The target was adenosylcobinamide kinase from Coriobacteriia.

Target sequence: MILIVGGIASGKRTFAAELGYPARDMADAVIDDRPALRNAQELVRHAEVEDVFPQLMEKDLVIAEEVGSGVVPATHEDRAWRDRAGHLSIRLAEHADTVVRMVCGIPVVLKGDPWVR

Starting minibinder sequence: SKKILKDFKKILKNIEELYKELVNGDEEVLEDIAEENFKLWKVVKNLPQEIRDEVAKVAEDFENNIEGKSKEEKEKISEKALKDYKKVRDKLAQ

Here is the predicted structure of the unmutated complex.
Amino acid sequence: MILIVGGIASGKRTFAAELGYPARDMADAVIDDRPALRNAQELVRHAEVEDVFPQLMEKDLVIAEEVGSGVVPATHEDRAWRDRAGHLSIRLAEHADTVVRMVCGIPVVLKGDPWVR
Amino acid sequence: SKKILKDFKKILKNIEELYKELVNGDEEVLEDIAEENFKLWKVVKNLPQEIRDEVAKVAEDFENNIEGKSKEEKEKISEKALKDYKKVRDKLAQ
Repeated sequence: MILIVGGIASGKRTFAAELGYPARDMADAVIDDRPALRNAQELVRHAEVEDVFPQLMEKDLVIAEEVGSGVVPATHEDRAWRDRAGHLSIRLAEHADTVVRMVCGIPVVLKGDPWVR
Repeated sequence: SKKILKDFKKILKNIEELYKELVNGDEEVLEDIAEENFKLWKVVKNLPQEIRDEVAKVAEDFENNIEGKSKEEKEKISEKALKDYKKVRDKLAQ
């Protein structure tokens, strides 16, 4: 599984398309038969990490947004969601074969090789 | 090569123009800047790790500093990023 992380407008979907996962092959915050999934952080707004983690590891590619990098004040619910999103991202990164962080359009490989199947 | 340097220079010119728009208050160009940075990465992706790391560092420093800044601060951050990209350009010209 390839994990791509980064902030809003960091180029995550553009890089996923370059790797062979265009928008038509990518689910948006739903777990279905598509090989790629984006907005993985949204899956844990109201679900526990353990409820979604095994299914996400079955994907070819998962995109998660870095949560908590905004200036918007957080409610208690937003804080709990940010904690679960952070936990999910850490656990996915520990188990993924490849981890790439998008930094203002630049893919930075943290683990593995995104071009190796 | 001469093509890599030519492409790098063209993309830097585009980035410089987008930086001017950002400094003048157009925050929507941040996505366009990321797209130009991706093109820059594609130009250097098969070059030595040092070059790729230098390009990534400029983008990372920019991203870490740019949000929520005054016009004067955005101008200074943009000037530094452009200067740092030009250092990479000069290495490619050697």

Every binding outcome here, like every structure, was predicted rather than measured.

The first variant changed Asn37 to Leu and Phe38 to Pro in the binder's second helix. Asn37 had hydrogen-bonded to the backbone of target Cys104 and touched Ile106, while Phe38 had rested against target Thr14, Phe15, Glu18 and Gly105. The modelled interface deteriorated sharply, and the starting design remained the baseline. No reliable binding position emerged. Leucine's side chain cannot hydrogen-bond, and proline both removes the aromatic ring and strains a helix, so either mutation could have been responsible.

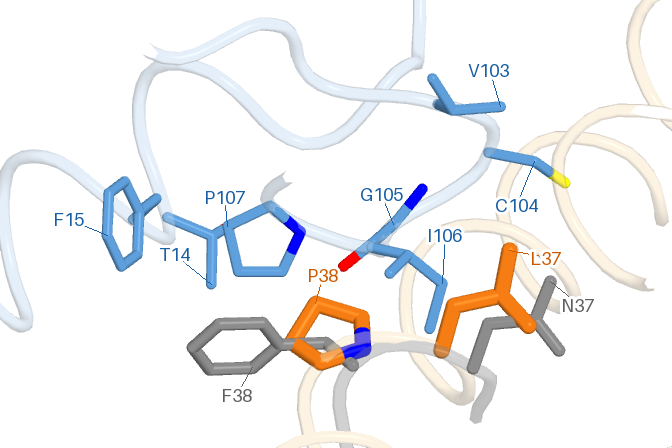
Phe38 to Pro and Asn37 to Leu, overlaid on the baseline pose near target Thr14, Phe15 and Cys104, with old side chains gray, new ones orange and target residues blue. Throughout, dashed lines are the polar contacts of just the one model drawn; the text goes by what most predictions agree on, which may be fewer bonds.

The next variant combined Glu31 to Met, Asn37 to Gln, Phe38 to Arg and Glu60 to Met. Besides the contacts of Asn37 and Phe38, this involved Glu31 against target Ala9, and Glu60 of the third helix, which had touched target Val103 and formed a salt bridge with Arg101. A large deterioration of the modelled interface followed, with no dependable placement. Putting a charge where the phenyl ring had been was one plausible cost among several.

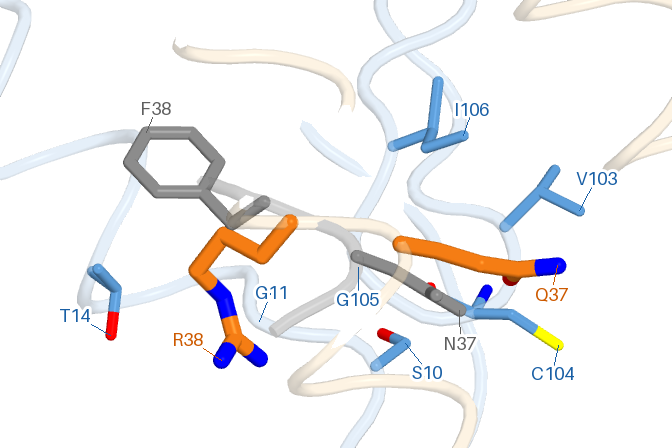
Phe38 to Arg and Asn37 to Gln near target Thr14, Cys104 and Ile106.

Phe38 to Met was then tried alone, replacing the ring that spanned the target's Thr14 to Glu18 helix and its Gly105 loop. The modelled interface deteriorated severely, and the binder's position became uncertain. Since methionine is also hydrophobic, the site probably needed the broad, rigid shape of the ring as well as its nonpolar character.

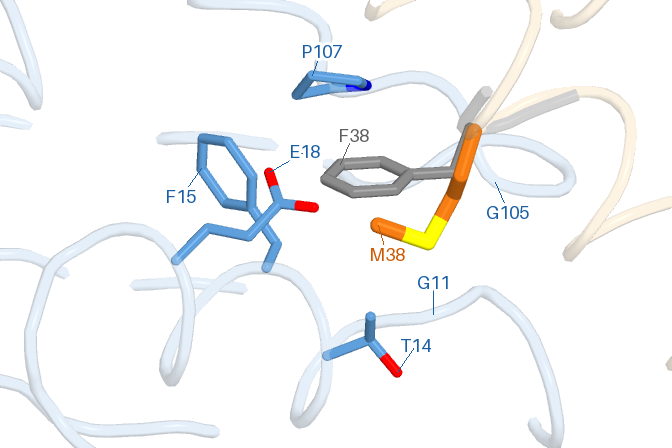
Phe38 to Met beside target Thr14, Phe15, Glu18 and Gly105.

Glu31 to Ile altered the second-helix residue lying against target Ala9. The modelled interface improved, and this variant became the baseline. Ile31 still met Ala9, and elsewhere binder Glu63 gained a salt bridge with target Arg101. A nonpolar side chain may have suited alanine's methyl group, although the benefit could also have come through the new charge pair.

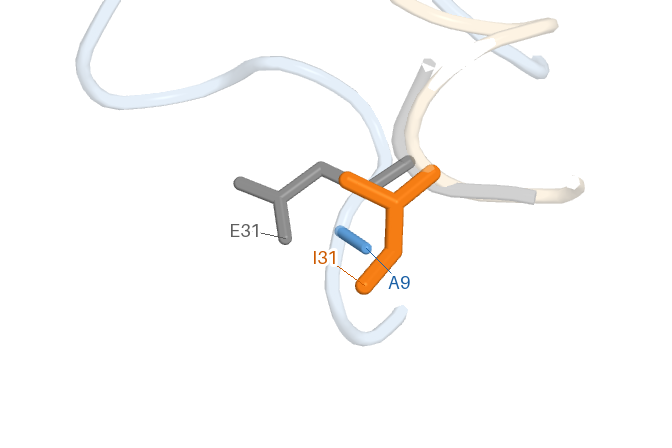
Glu31 to Ile beside target Ala9.

Val43 to Ile and Ala56 to Thr came together. Val43, in the second helix, had no lasting contact with the target, and Ala56, in the third, only grazed target Ile106 and Val108. The pair improved the modelled interface and was carried forward. Thr56 now sat against Ile106, while Ile43 still made no steady contact. The larger, branched threonine may have filled a gap beside the target strand, but it was not tested alone.

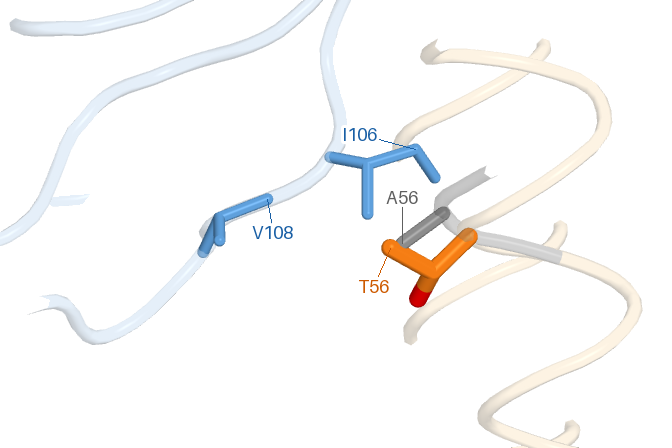
Ala56 to Thr near target Ile106 and Val108.

Ile11 to Arg and Leu30 to Ile changed a first-helix residue with no persistent target contact and a second-helix residue that brushed target Ala9. The modelled interface was essentially unchanged, so neither mutation was kept. Neither new side chain engaged the target steadily, which may explain the indifference.

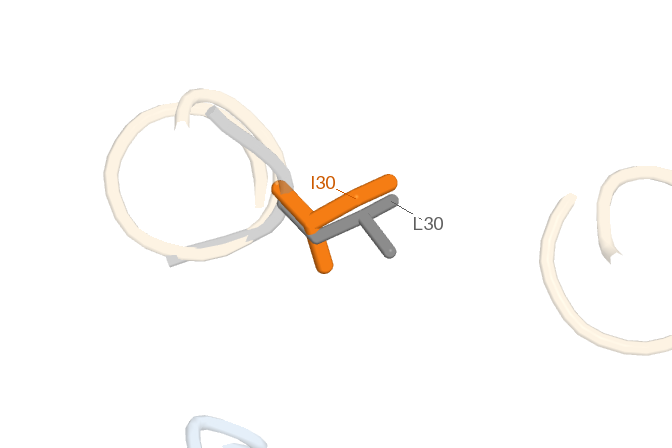
Leu30 to Ile, with no target residue near enough to be drawn.

Leu30 to Ile appeared again with Tyr19 to Phe, Ser78 to Val and the reversion of Ile31 to Glu. Ile31 had leaned on target Ala9 and Leu30 had skimmed it, whereas Tyr19 and Ser78, in the first and fourth helices, lacked steady target contacts. The modelled interface improved, and all four mutations entered the baseline. Only Glu31 held a contact afterward, again with Ala9, so the contacts did not explain the gain. Isoleucine at position 31 was evidently dispensable in this combination.

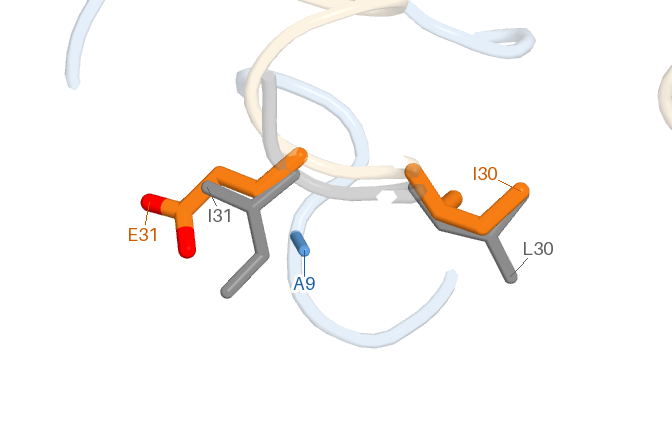
Ile31 to Glu and Leu30 to Ile near target Ala9.

Another variant carried Asn37 to Gly, Phe38 to Arg, Glu60 to Asp and Glu63 to Arg. Asn37 and Glu63 had both hydrogen-bonded to the target's Cys104 backbone, and Phe38 had covered the patch around target Phe15. Both glutamates had touched target Val103, with Glu63 also pairing with Arg101. The modelled interface deteriorated greatly, leaving the baseline as it was. No credible pose was found. Loss of the ring, a helix-loosening glycine and a positive charge facing Arg101 could each have contributed.

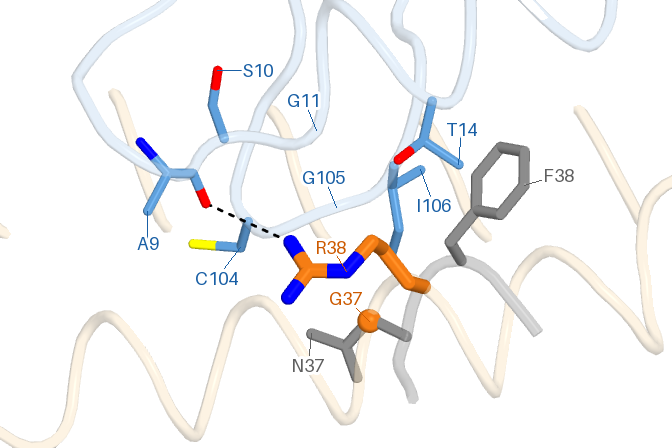
Phe38 to Arg and Asn37 to Gly near target Thr14, Cys104 and Gly105.

Ile11 to Arg was next paired with Glu63 to Asp. Ile11 had no steady partner on the target, while Glu63 had engaged target Arg101, Val103 and the Cys104 backbone. With these mutations the modelled interface improved, and both were retained. The shorter Asp63 lay against Val103 and Cys104 without the salt bridge or hydrogen bond, and Arg11 made no lasting contact. Aspartate may have fitted more comfortably beside the loop, but neither mutation was isolated, and the contacts gave no clear explanation.

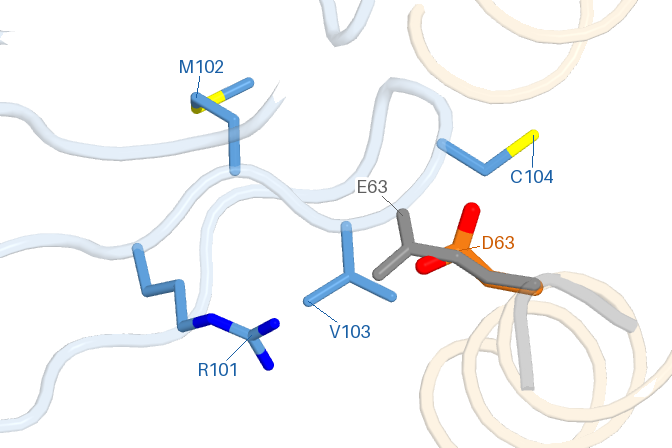
Glu63 to Asp near target Arg101, Val103 and Cys104.

Glu31 to Phe and Thr56 to Asn replaced the binder's partners for target Ala9 and Ile106, respectively. The modelled interface deteriorated markedly, and the pair was dropped. Both new residues kept the same partners, so no lost contact accounted for the result. The ring may have been too bulky beside Ala9, or the polar amide a poorer match for Ile106 than threonine with its methyl group.

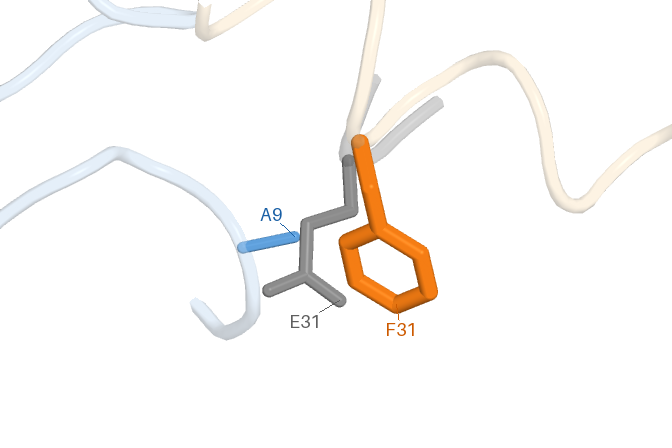
Glu31 to Phe beside target Ala9.

Trp41 to Asn was a single mutation in the second helix, where the indole had lain across target Phe15, Ile106 and Pro107. It caused a steep deterioration of the modelled interface and was not kept. Asn41 reached only Ile106, and binder Lys45 lost a salt bridge with target Glu18. A small polar residue apparently could not span the hydrophobic surface between the target's helix and strand.

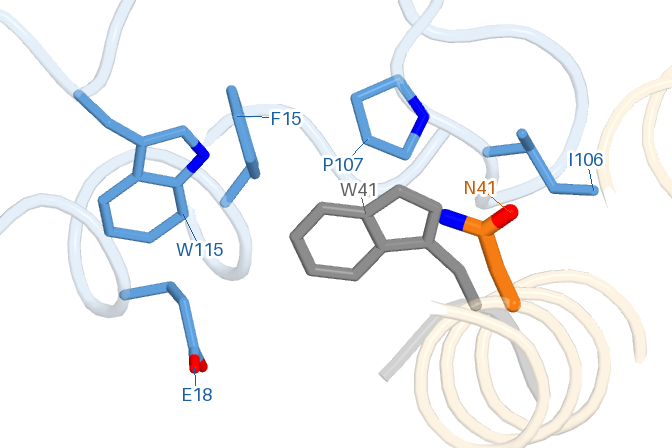
Trp41 to Asn near target Phe15, Glu18, Ile106 and Pro107.

Ile33 to Thr, Ala34 to Tyr, Asn37 to Leu and Phe38 to Leu all fell in the second helix. Ile33 had grazed target Cys104, Ala34 had sat against it, Asn37 had bonded to its backbone, and Phe38 had bridged Gly105 and the target helix. The modelled interface deteriorated heavily, and the baseline stood. The binder could not be placed reliably. Tyrosine may have crowded the loop, while the leucines supplied neither the amide nor the aromatic ring.

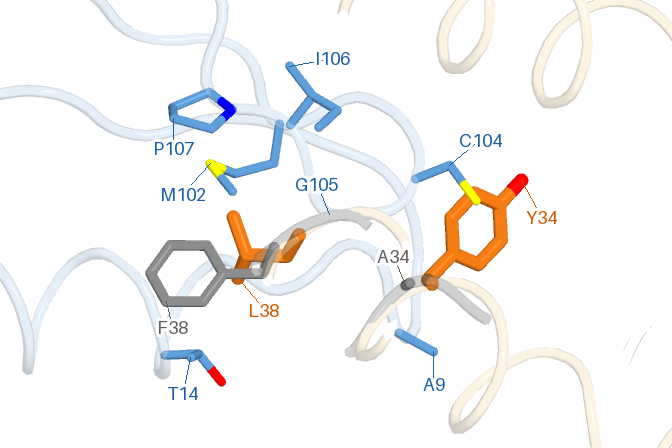
Phe38 to Leu and Ala34 to Tyr, overlaid on the baseline pose near target Thr14, Cys104 and Gly105.

Trp41 to Ile was combined with Lys42 to Arg, Glu60 to Lys and Asp63 to Pro. Trp41 had covered target Phe15, Ile106 and Pro107, and Lys42 had just reached Glu18. Both acidic residues had touched target Val103, and Asp63 also Cys104. Here the modelled interface deteriorated sharply, and nothing was carried forward. The pose was uncertain, with possible causes including the missing indole, a proline in the third helix and a reversed charge near target Arg101.

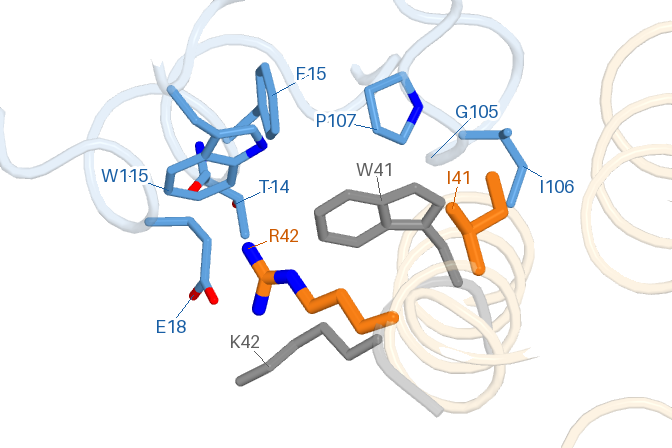
Trp41 to Ile and Lys42 to Arg, overlaid on the baseline pose near target Phe15, Glu18 and Pro107.

Ile33 to Val and Phe38 to Val shortened a residue that lightly touched target Cys104 and one that met Thr14, Phe15, Glu18 and Gly105. The modelled interface deteriorated far below the baseline, without a trustworthy pose. Valine was probably too short to replace the ring, though a contribution from position 33 could not be excluded.

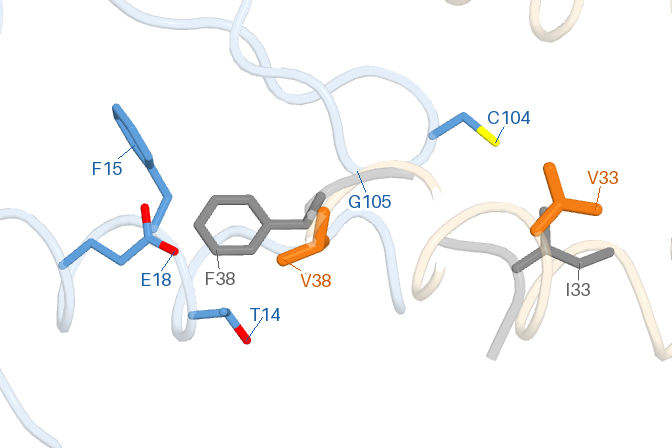
Phe38 to Val and Ile33 to Val near target Thr14, Phe15, Glu18 and Cys104.

Trp41 to Met and Glu60 to Asn changed the indole on target Phe15, Ile106 and Pro107 and the glutamate on Val103. The result was a severe deterioration of the modelled interface, and neither was adopted. No convincing arrangement of the complex emerged. Flexible methionine probably could not reproduce the indole's flat surface, although the mutation at position 60 may have added to the loss.

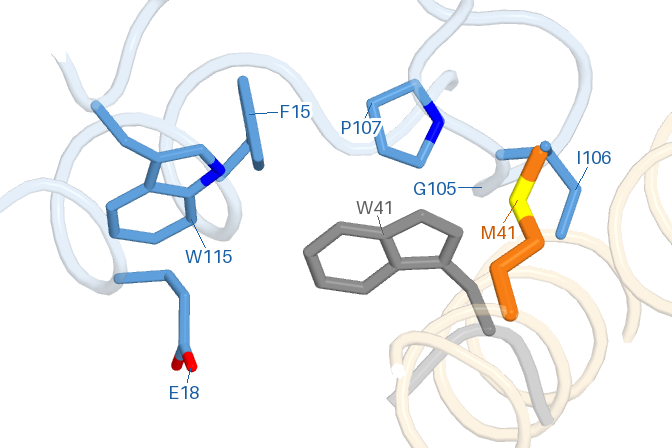
Trp41 to Met, overlaid on the baseline pose near target Phe15, Ile106 and Pro107.

Glu31 to Tyr, Lys42 to Arg, Ala59 to Trp and Asp63 to Trp enlarged residues in the second and third helices. Glu31 had met target Ala9, Lys42 had brushed Glu18, Ala59 had rested on Ile106, and Asp63 on Val103 and Cys104. The modelled interface deteriorated greatly, and the variant was set aside. Its placement was unreliable, perhaps because the added aromatic bulk kept the helices from approaching the target.

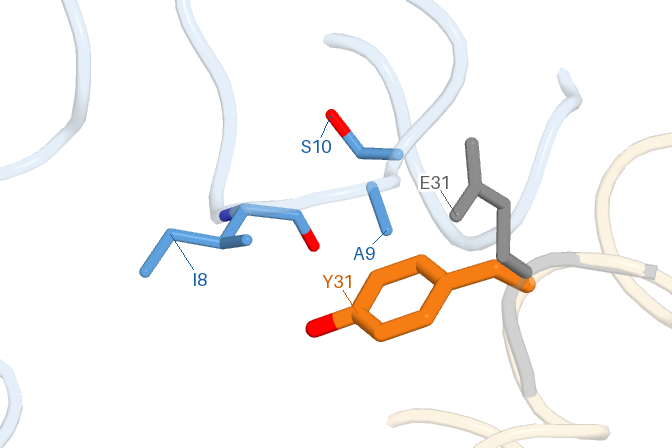
Glu31 to Tyr, overlaid on the baseline pose near target Ile8, Ala9 and Ser10.

The best design overall carried Ile11 to Arg, Tyr19 to Phe, Leu30 to Ile, Val43 to Ile, Ala56 to Thr, Glu63 to Asp and Ser78 to Val. Its modelled interface was confidently predicted and much improved over the start.

Final sequence: SKKILKDFKKRLKNIEELFKELVNGDEEVIEDIAEENFKLWKIVKNLPQEIRDEVTKVAEDFDNNIEGKSKEEKEKIVEKALKDYKKVRDKLAQ

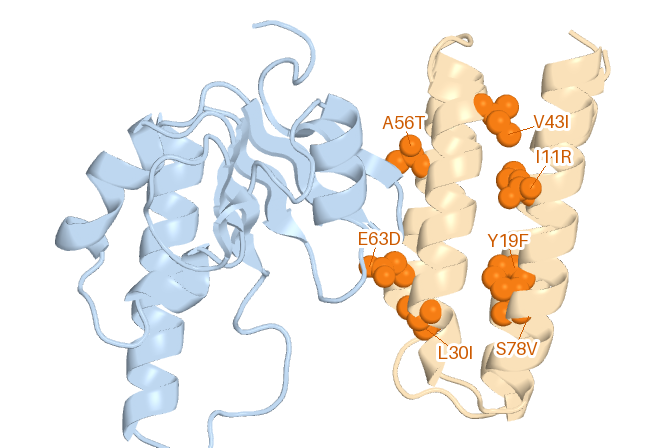
The whole final complex, with the target pale blue, the binder pale orange and side chains that differ from the start as orange spheres.

Above all, the predictions favored a binder with two aromatic anchors: Phe38 against target Thr14, Phe15, Glu18 and Gly105, and Trp41 across target Phe15, Ile106 and Pro107. A single substitution at either was enough to damage the modelled interface badly. The favored design also kept Asn37 bonded to the target's Cys104 backbone, and small alanines at positions 34 and 59 against target Cys104 and Ile106, although these were changed only alongside other residues.

Around that core, the predictions favored variants with a compact threonine at binder position 56 on target Ile106 and a short aspartate at 63 on Val103 and Cys104. Binder Glu60 stayed on target Val103, and Lys45 paired with target Glu18. Position 31 accepted glutamate or isoleucine beside target Ala9. The predictions argued against nonaromatic replacements for either anchor and, on the weaker evidence of combined mutations, against proline or glycine in the contact helices, bulky aromatics at 31, 34, 59 or 63, and positive charges at 60 or 63 near target Arg101.